# Substitutions in an antibody Fv against a BrnT family toxin

The target, a bacterial BrnT family toxin: MDDGSFQWDGDKAARNVAVHGITFETARSVFRDPFALEWTDTREAYGEERYVILGMVENRLLYVVYTLRGEAIRIISARGAEPQERRRYHDDNA

The starting heavy chain (HC) and light chain (LC), each numbered sequentially: VH: QVQLVQSGAEVKKPGASVKVSCKASGYTFTGFFIHWVRQAPGQGLEWMGYIDPENGNTKYNEKFRGKATMTSDTSASTAYMELSSLRSDDTAVYYCARSLTLKRPFSYWGQGTTVTVSS VL: DIVMTQSPSTLSASVGDRVTITCKASQDVGFRLAWYQQKPGKAPKLLISDIKKLQSGVPSRFSGSGSGTEFTLTISSLQPDDFATYFCQQSLRLPSTFGQGTKLEIK

Predicted complex (target, then binder):
Amino acid sequence: MDDGSFQWDGDKAARNVAVHGITFETARSVFRDPFALEWTDTREAYGEERYVILGMVENRLLYVVYTLRGEAIRIISARGAEPQERRRYHDDNA
Amino acid sequence: QVQLVQSGAEVKKPGASVKVSCKASGYTFTGFFIHWVRQAPGQGLEWMGYIDPENGNTKYNEKFRGKATMTSDTSASTAYMELSSLRSDDTAVYYCARSLTLKRPFSYWGQGTTVTVSS
Amino acid sequence: DIVMTQSPSTLSASVGDRVTITCKASQDVGFRLAWYQQKPGKAPKLLISDIKKLQSGVPSRFSGSGSGTEFTLTISSLQPDDFATYFCQQSLRLPSTFGQGTKLEIK
Repeated sequence: MDDGSFQWDGDKAARNVAVHGITFETARSVFRDPFALEWTDTREAYGEERYVILGMVENRLLYVVYTLRGEAIRIISARGAEPQERRRYHDDNA
Repeated sequence: QVQLVQSGAEVKKPGASVKVSCKASGYTFTGFFIHWVRQAPGQGLEWMGYIDPENGNTKYNEKFRGKATMTSDTSASTAYMELSSLRSDDTAVYYCARSLTLKRPFSYWGQGTTVTVSS
Repeated sequence: DIVMTQSPSTLSASVGDRVTITCKASQDVGFRLAWYQQKPGKAPKLLISDIKKLQSGVPSRFSGSGSGTEFTLTISSLQPDDFATYFCQQSLRLPSTFGQGTKLEIK
């Protein structure tokens, strides 16, 4: 999928639904949360810079991994936040 | 081709109000945030706030809360900023600018609208 | 609010010079640091996003570096078109804030 602003691999999106129950279409709304937290994803050498955004979508806190392609955002994965991440979101926004 | 075209220069007396427009073209208006930025004569840039045209949500820099009101008309692909109770220190150039997300910088800007407040 | 402080405030240089402008943040801004160029009577133009990511159409003599709280814009060989005012911006936290600007003047 590529609409000029957001893009993703269709097979990865399908796996993400199968594993996490979250569509990438839903996940793109994380970028509209003004309280979202973001940082660089350094857990692995990906051959490209990857980023994490932790933000609220439809009363769910999502952990979304993405990269940049020019001015477009490429979504890599999306999952629900873990309890520790939920605490961080609320503490950093207290 | 992405374009933001602002309304023309305004000269106002203290106590008046002014409404600046920012007409967008070349993209899906509701897909992007519109920010407003002030630049007083000979000064730097000051972020005033944003509007999300998809849902009408706004966030203001506290410095401008009560001074600025940001709205949009999605049918006209136009964002507006109204400044109330104008004072001489509201004299500045006011820019609209677009961002895809709240944390990305502004790759497209309007040409600016000069507002002059003089007695 | 995160305060962005640029140095120097004014920089005089000649065509062909290597110039460096520094931007210091009062708090860690992560990678959310951008640089703009502004010429008189014109809107700012985005040069660099995400510390070092050059925008389309921006000449390769412009580069960005830094991390955390200290960032640098470098012009490797100054051209006549580069005399302008430069601003840094953090966009990590609201309100988004700009440096006070650095005016780059011909010597």

However plausible, the structures and binding effects described here were predicted, not measured.

## Trial 1: G to W at HC 31, F to I at LC 31

Changing G to W at position 31 in CDR-H1 and F to I at position 31 in CDR-L1 was predicted to be harmful. HC W31 kept glycine's backbone hydrogen bond to target R32 and added packing against target D3 and S5. LC I31, however, reached only target Y51, whereas phenylalanine had also met target W39. Losing that aromatic contact may have outweighed the additions.

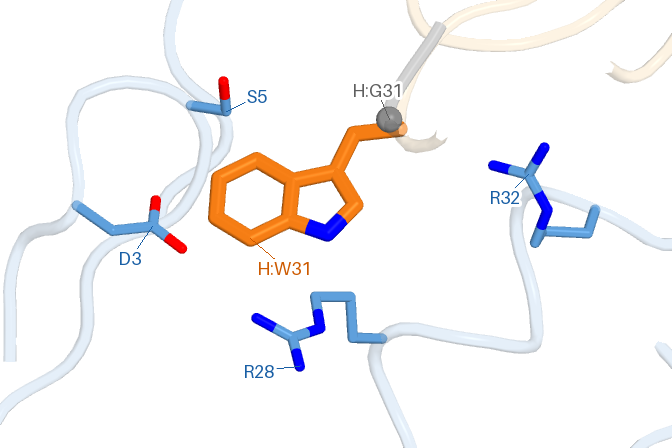
G to W at HC 31 near target D3, S5 and R32, with the old side chain gray, the new orange and target residues blue. The close-ups each come from a single predicted structure, whose polar contacts are dashed; some don't hold up in repeat predictions, and the text doesn't count them.

## Trial 2: D to E at HC 52, E to N at HC 54

In CDR-H2, D to E at position 52 with E to N at position 54 was predicted to be harmless but no improvement, so the baseline stayed. HC E52 preserved the salt bridge to target R32, while HC N54 replaced another with a hydrogen bond. One acid and a polar neighbor apparently served about as well as two acids.

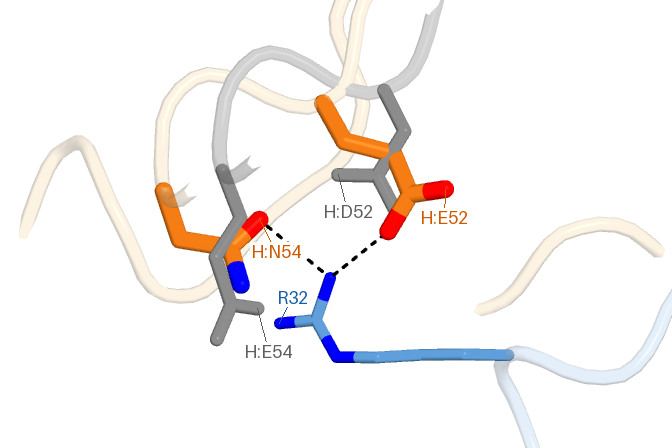
D to E at HC 52 and E to N at HC 54, with target R32.

## Trial 3: D to N at HC 52

Alone, D to N at HC position 52 produced a large predicted loss. Aspartate had formed a salt bridge with target R32, and with asparagine the antibody could not be placed reliably. Because the two side chains are similar in size, the missing charge was the likely cause.

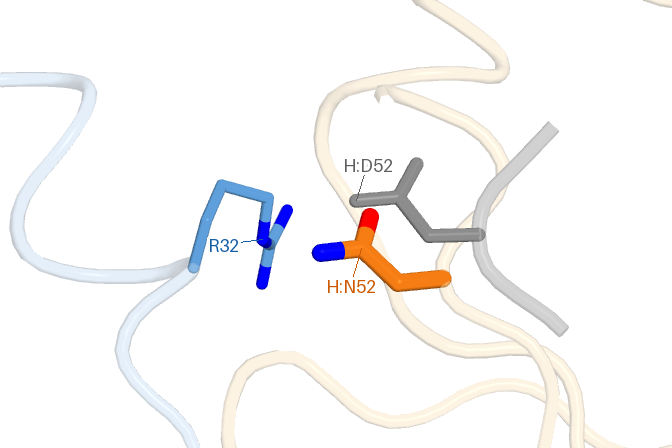
D to N at HC 52, beside target R32.

## Trial 4: T to H at HC 101

Substituting T to H at position 101 in CDR-H3 was predicted to be harmful. Histidine retained threonine's packing against target F31 and added a hydrogen bond to target E38, so the contacts did not explain the loss.

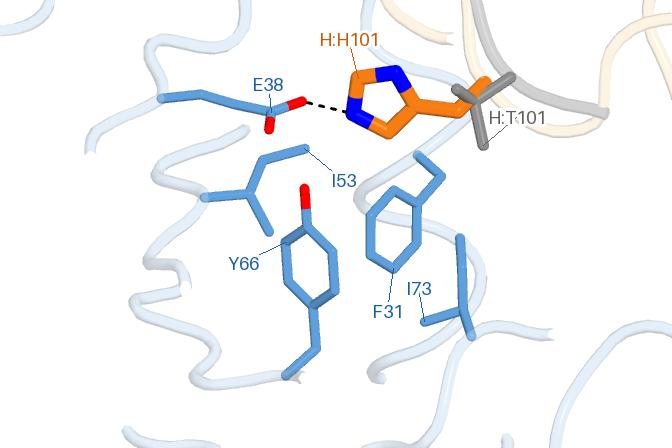
T to H at HC 101, with target F31, E38 and Y66.

## Trial 5: T to Y at HC 30, F to D at HC 33

Two CDR-H1 substitutions, T to Y at position 30 and F to D at position 33, brought a large predicted loss. HC T30 had hydrogen-bonded to target R32 through its backbone, and HC F33 had rested against the same arginine. The variant gave no dependable structure. An added acid may have been a poor replacement for aromatic packing, though either substitution could have been responsible.

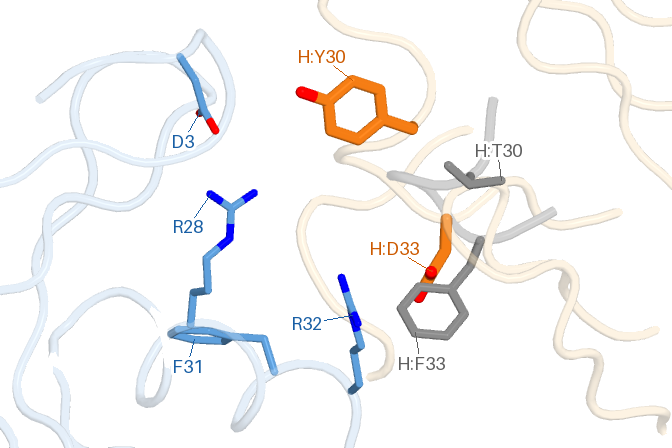
T to Y at HC 30 and F to D at HC 33, near target F31 and R32.

## Trial 6: D to W at HC 52, F to M at LC 31

Pairing D to W at HC position 52 with F to M at LC position 31 was predicted to be harmful. This removed an acid that paired with target R32 and a ring that lay against target W39 and Y51. Either could have mattered, but the modelled complex was too uncertain to show the new contacts.

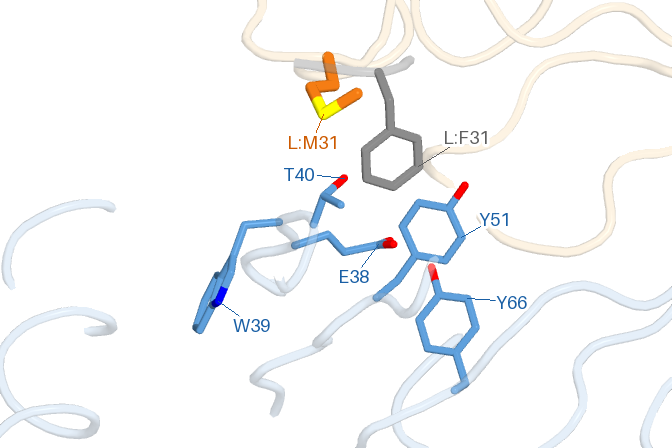
F to M at LC 31, near target E38, W39 and Y51.

## Trial 7: N to D at HC 55, G to S at LC 30

Together, N to D at position 55 in CDR-H2 and G to S at position 30 in CDR-L1 gave a predicted gain, and both entered the baseline. Neither original residue had touched the target consistently. HC D55 still did not, and LC S30 only grazed target E38 and W39.

The benefit may have been indirect: HC L102 now met target R32, LC F31 met target E38, and LC R93 hydrogen-bonded to the backbone of target D92.

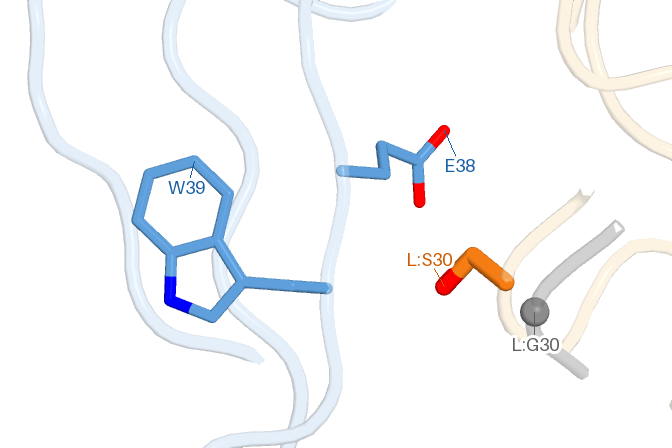
G to S at LC 30, beside target E38 and W39.

## Trial 8: L to H at HC 102

In CDR-H3, L to H at position 102 was predicted to be very harmful. Leucine had packed against target R32 and P34. Histidine kept only the latter contact and hydrogen-bonded to the backbone of target D33. Although contacts appeared elsewhere, HC K103 lost its packing against target A36 and E38, and LC R93 lost its bond to target D92. A polar ring seemed ill-suited to this packing site.

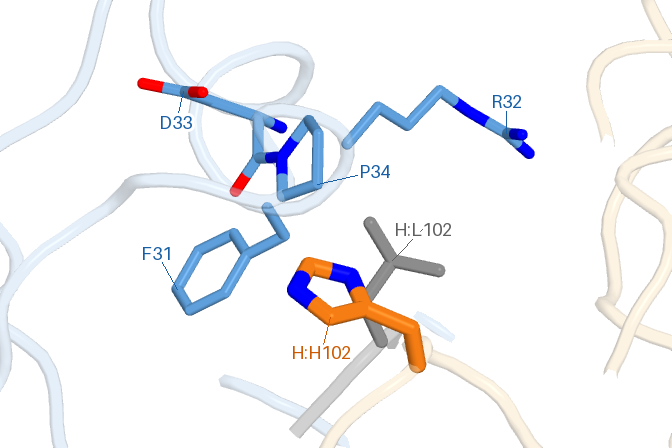
L to H at HC 102, with target R32, D33 and P34.

## Trial 9: L to P at HC 102

Changing L to P at HC position 102 was predicted to be helpful, and proline joined the baseline. It kept leucine's contacts with target R32 and P34, while neighboring HC K103 gained packing against target P34. Proline restricts the backbone, so it may have steadied the loop while preserving a nonpolar surface.

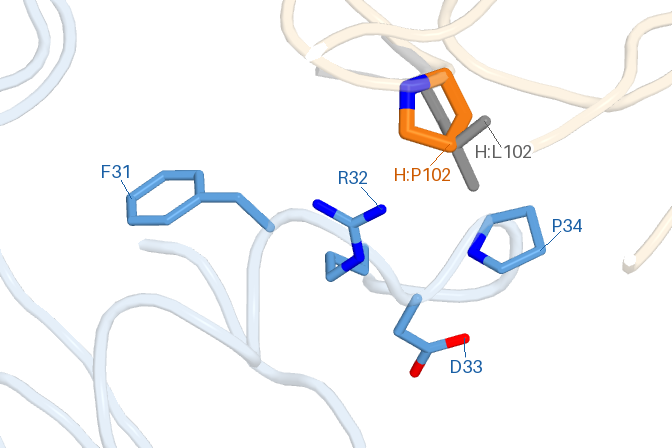
L to P at HC 102, with target R32, D33 and P34.

## Trial 10: F to N at HC 33, R to Y at LC 32

Combining F to N at position 33 in CDR-H1 with R to Y at position 32 in CDR-L1 caused a large predicted loss. HC F33 had lain against target R32, while LC R32 had made a salt bridge to target E38 and a hydrogen bond to target Y66. No trustworthy binding arrangement emerged, and the two effects could not be separated.

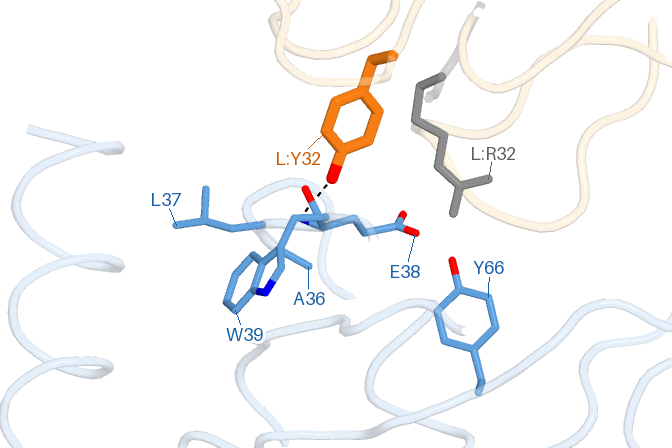
R to Y at LC 32, near target E38 and Y66.

## Trial 11: T to Y at HC 101, R to Y at LC 32

T to Y at HC position 101 with R to Y at LC position 32 was predicted to be strongly harmful. HC Y101 reached beyond threonine's partner, target F31, to target F6, R32 and I73. LC Y32 packed against and hydrogen-bonded to target E38, without arginine's salt bridge or its bond to target Y66.

Meanwhile, HC P102 lost its packing against target R32 and P34, and LC L94 also parted from target P34. The bulky rings may have displaced their neighbors.

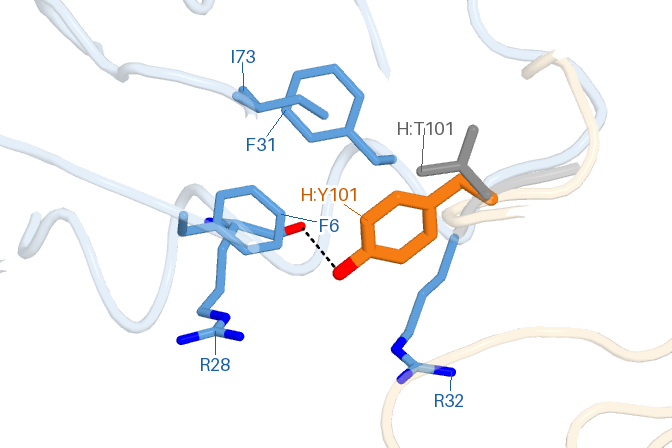
T to Y at HC 101, among target F6, F31, R32 and I73.

## Trial 12: F to W at HC 33, D to L at LC 50

F to W at position 33 in CDR-H1 and D to L at position 50 in CDR-L2 led to a large predicted loss. HC W33 still rested on target R32, and LC L50 exchanged a faint contact with target L68 for packing against target Y51. However, HC K103 lost its hydrogen bond to the backbone of target P34 and its packing against target P34 and E38, suggesting a disturbed CDR-H3.

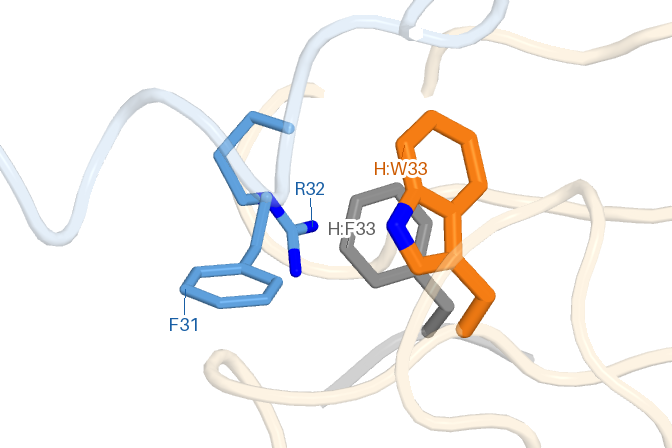
F to W at HC 33, beside target F31 and R32.

## Trial 13: F to S at HC 32, R to Y at LC 32

Substituting F to S at position 32 in CDR-H1 and R to Y at LC position 32 was predicted to be very harmful. HC position 32 made only glancing contacts before and after. LC Y32 lay against target E38 and bonded to its backbone, replacing arginine's interactions. Despite new contacts elsewhere, HC K103 lost packing against target P34 and E38 and its bond to the backbone of target A36, which may again have been costly.

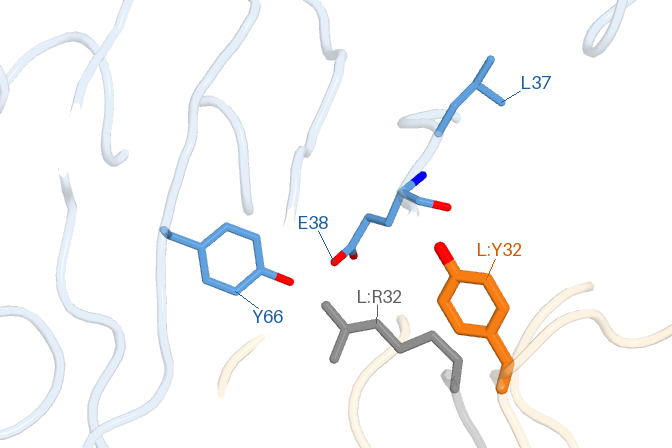
R to Y at LC 32, with target L37, E38 and Y66.

## Trial 14: D to E at HC 52, R to L at LC 32

D to E at HC position 52 with R to L at LC position 32 yielded a large predicted gain, and both were carried into the baseline. HC E52 kept the salt bridge to target R32, and HC D55 now formed one too. LC L32 simply packed against target E38, giving up the salt bridge and the bond to target Y66.

Arginine was therefore dispensable at LC position 32. The longer glutamate may have helped the acids gather around target R32, or leucine may have fitted better, but neither substitution was tested alone.

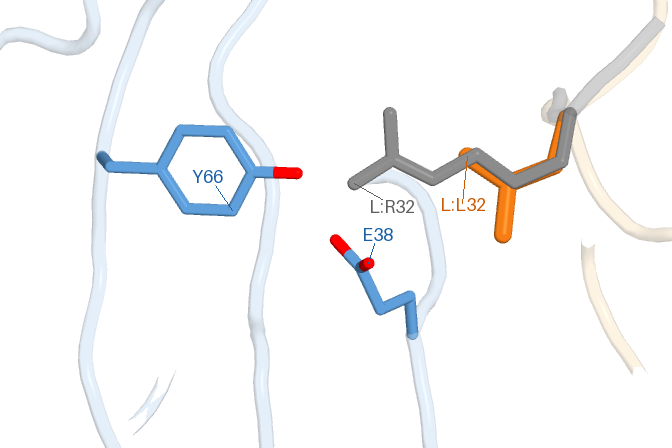
R to L at LC 32, beside target E38 and Y66.

## Trial 15: D to W at HC 55, D to M at LC 50

Changing D to W at HC position 55 and D to M at LC position 50 gave a predicted loss. HC W55 merely brushed target R32, where aspartate had formed a salt bridge. LC M50 turned a marginal contact into packing against target Y51 and L68.

Elsewhere, HC R104 left target L68 for target E38 and Y66, HC R98 lost its salt bridge to target E71, and LC K53 lost its packing against target Y51. The broken interactions probably outweighed the new ones.

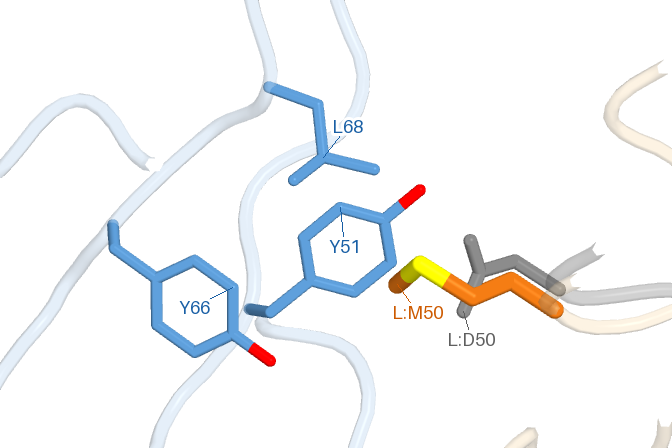
D to M at LC 50, with target Y51, Y66 and L68.

## Trial 16: T to Y at HC 101, L to Y at LC 32

T to Y at HC position 101 and L to Y at LC position 32 were together predicted to be highly harmful. The smaller residues had packed against target F31 and E38, respectively. With both tyrosines, the antibody's placement was uncertain, so crowding remained only a possible explanation.

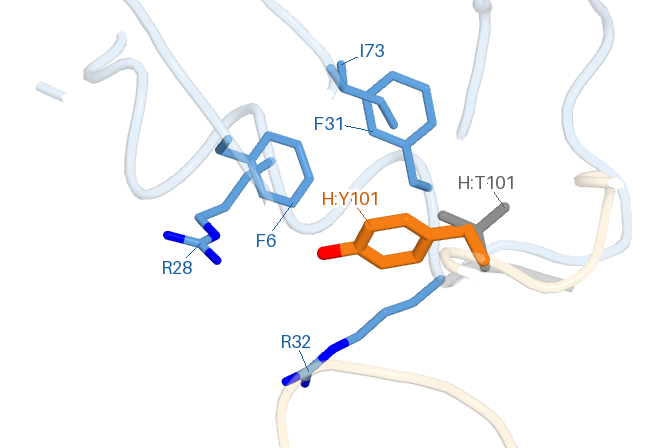
T to Y at HC 101, near target F6, F31, R32 and I73.

## The resulting design

The best design came from trial 14, with a confidently modelled interface and a large predicted gain over the start. Its HC carried D to E at position 52, N to D at 55 and L to P at 102. Its LC carried G to S at position 30 and R to L at 32.

Its sequences: VH: QVQLVQSGAEVKKPGASVKVSCKASGYTFTGFFIHWVRQAPGQGLEWMGYIEPEDGNTKYNEKFRGKATMTSDTSASTAYMELSSLRSDDTAVYYCARSLTPKRPFSYWGQGTTVTVSS VL: DIVMTQSPSTLSASVGDRVTITCKASQDVSFLLAWYQQKPGKAPKLLISDIKKLQSGVPSRFSGSGSGTEFTLTISSLQPDDFATYFCQQSLRLPSTFGQGTKLEIK

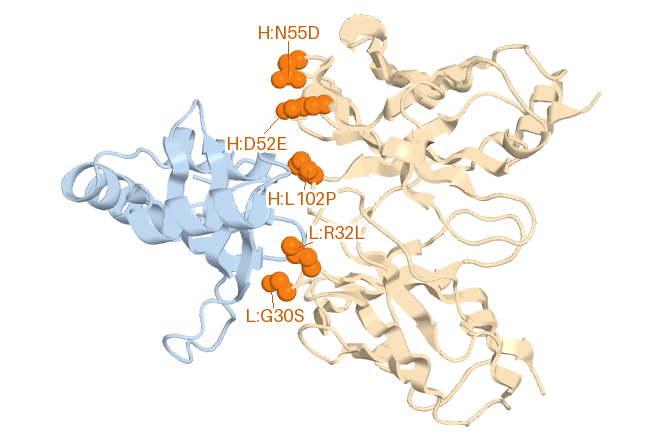
The whole final complex, with the target pale blue, the binder pale orange and the substituted side chains as orange spheres.

## What the predictions favored

The predictions favored acids at HC positions 52, 54 and 55 around target R32. Charge mattered most clearly at HC 52, whereas asparagine was tolerated at HC 54 alongside HC E52.

In CDR-H3, the favored arrangement placed HC L100 against target F6 and I73, compact HC T101 against target F31, and rigid, nonpolar HC P102 against target R32 and P34. HC K103 bonded to the backbone of target P34 and A36, and several large predicted losses coincided with its losing contacts.

On the LC, the preferred combination was a small polar S30, an aromatic F31 against target W39 and Y51, and an aliphatic L32 against target E38. Basic residues added salt bridges: HC R98 to target E71, LC K52 to target E49 and LC R93 to target D92.

The clearest things to avoid were asparagine at HC 52 and histidine at HC 101 or 102. Tyrosine at HC 101 or LC 32, and replacements of HC F33, LC F31 or LC D50, also consistently accompanied predicted losses, though only in paired substitutions. Overall, the predictions favored preserving the surrounding interactions over adding contacts with bulkier side chains.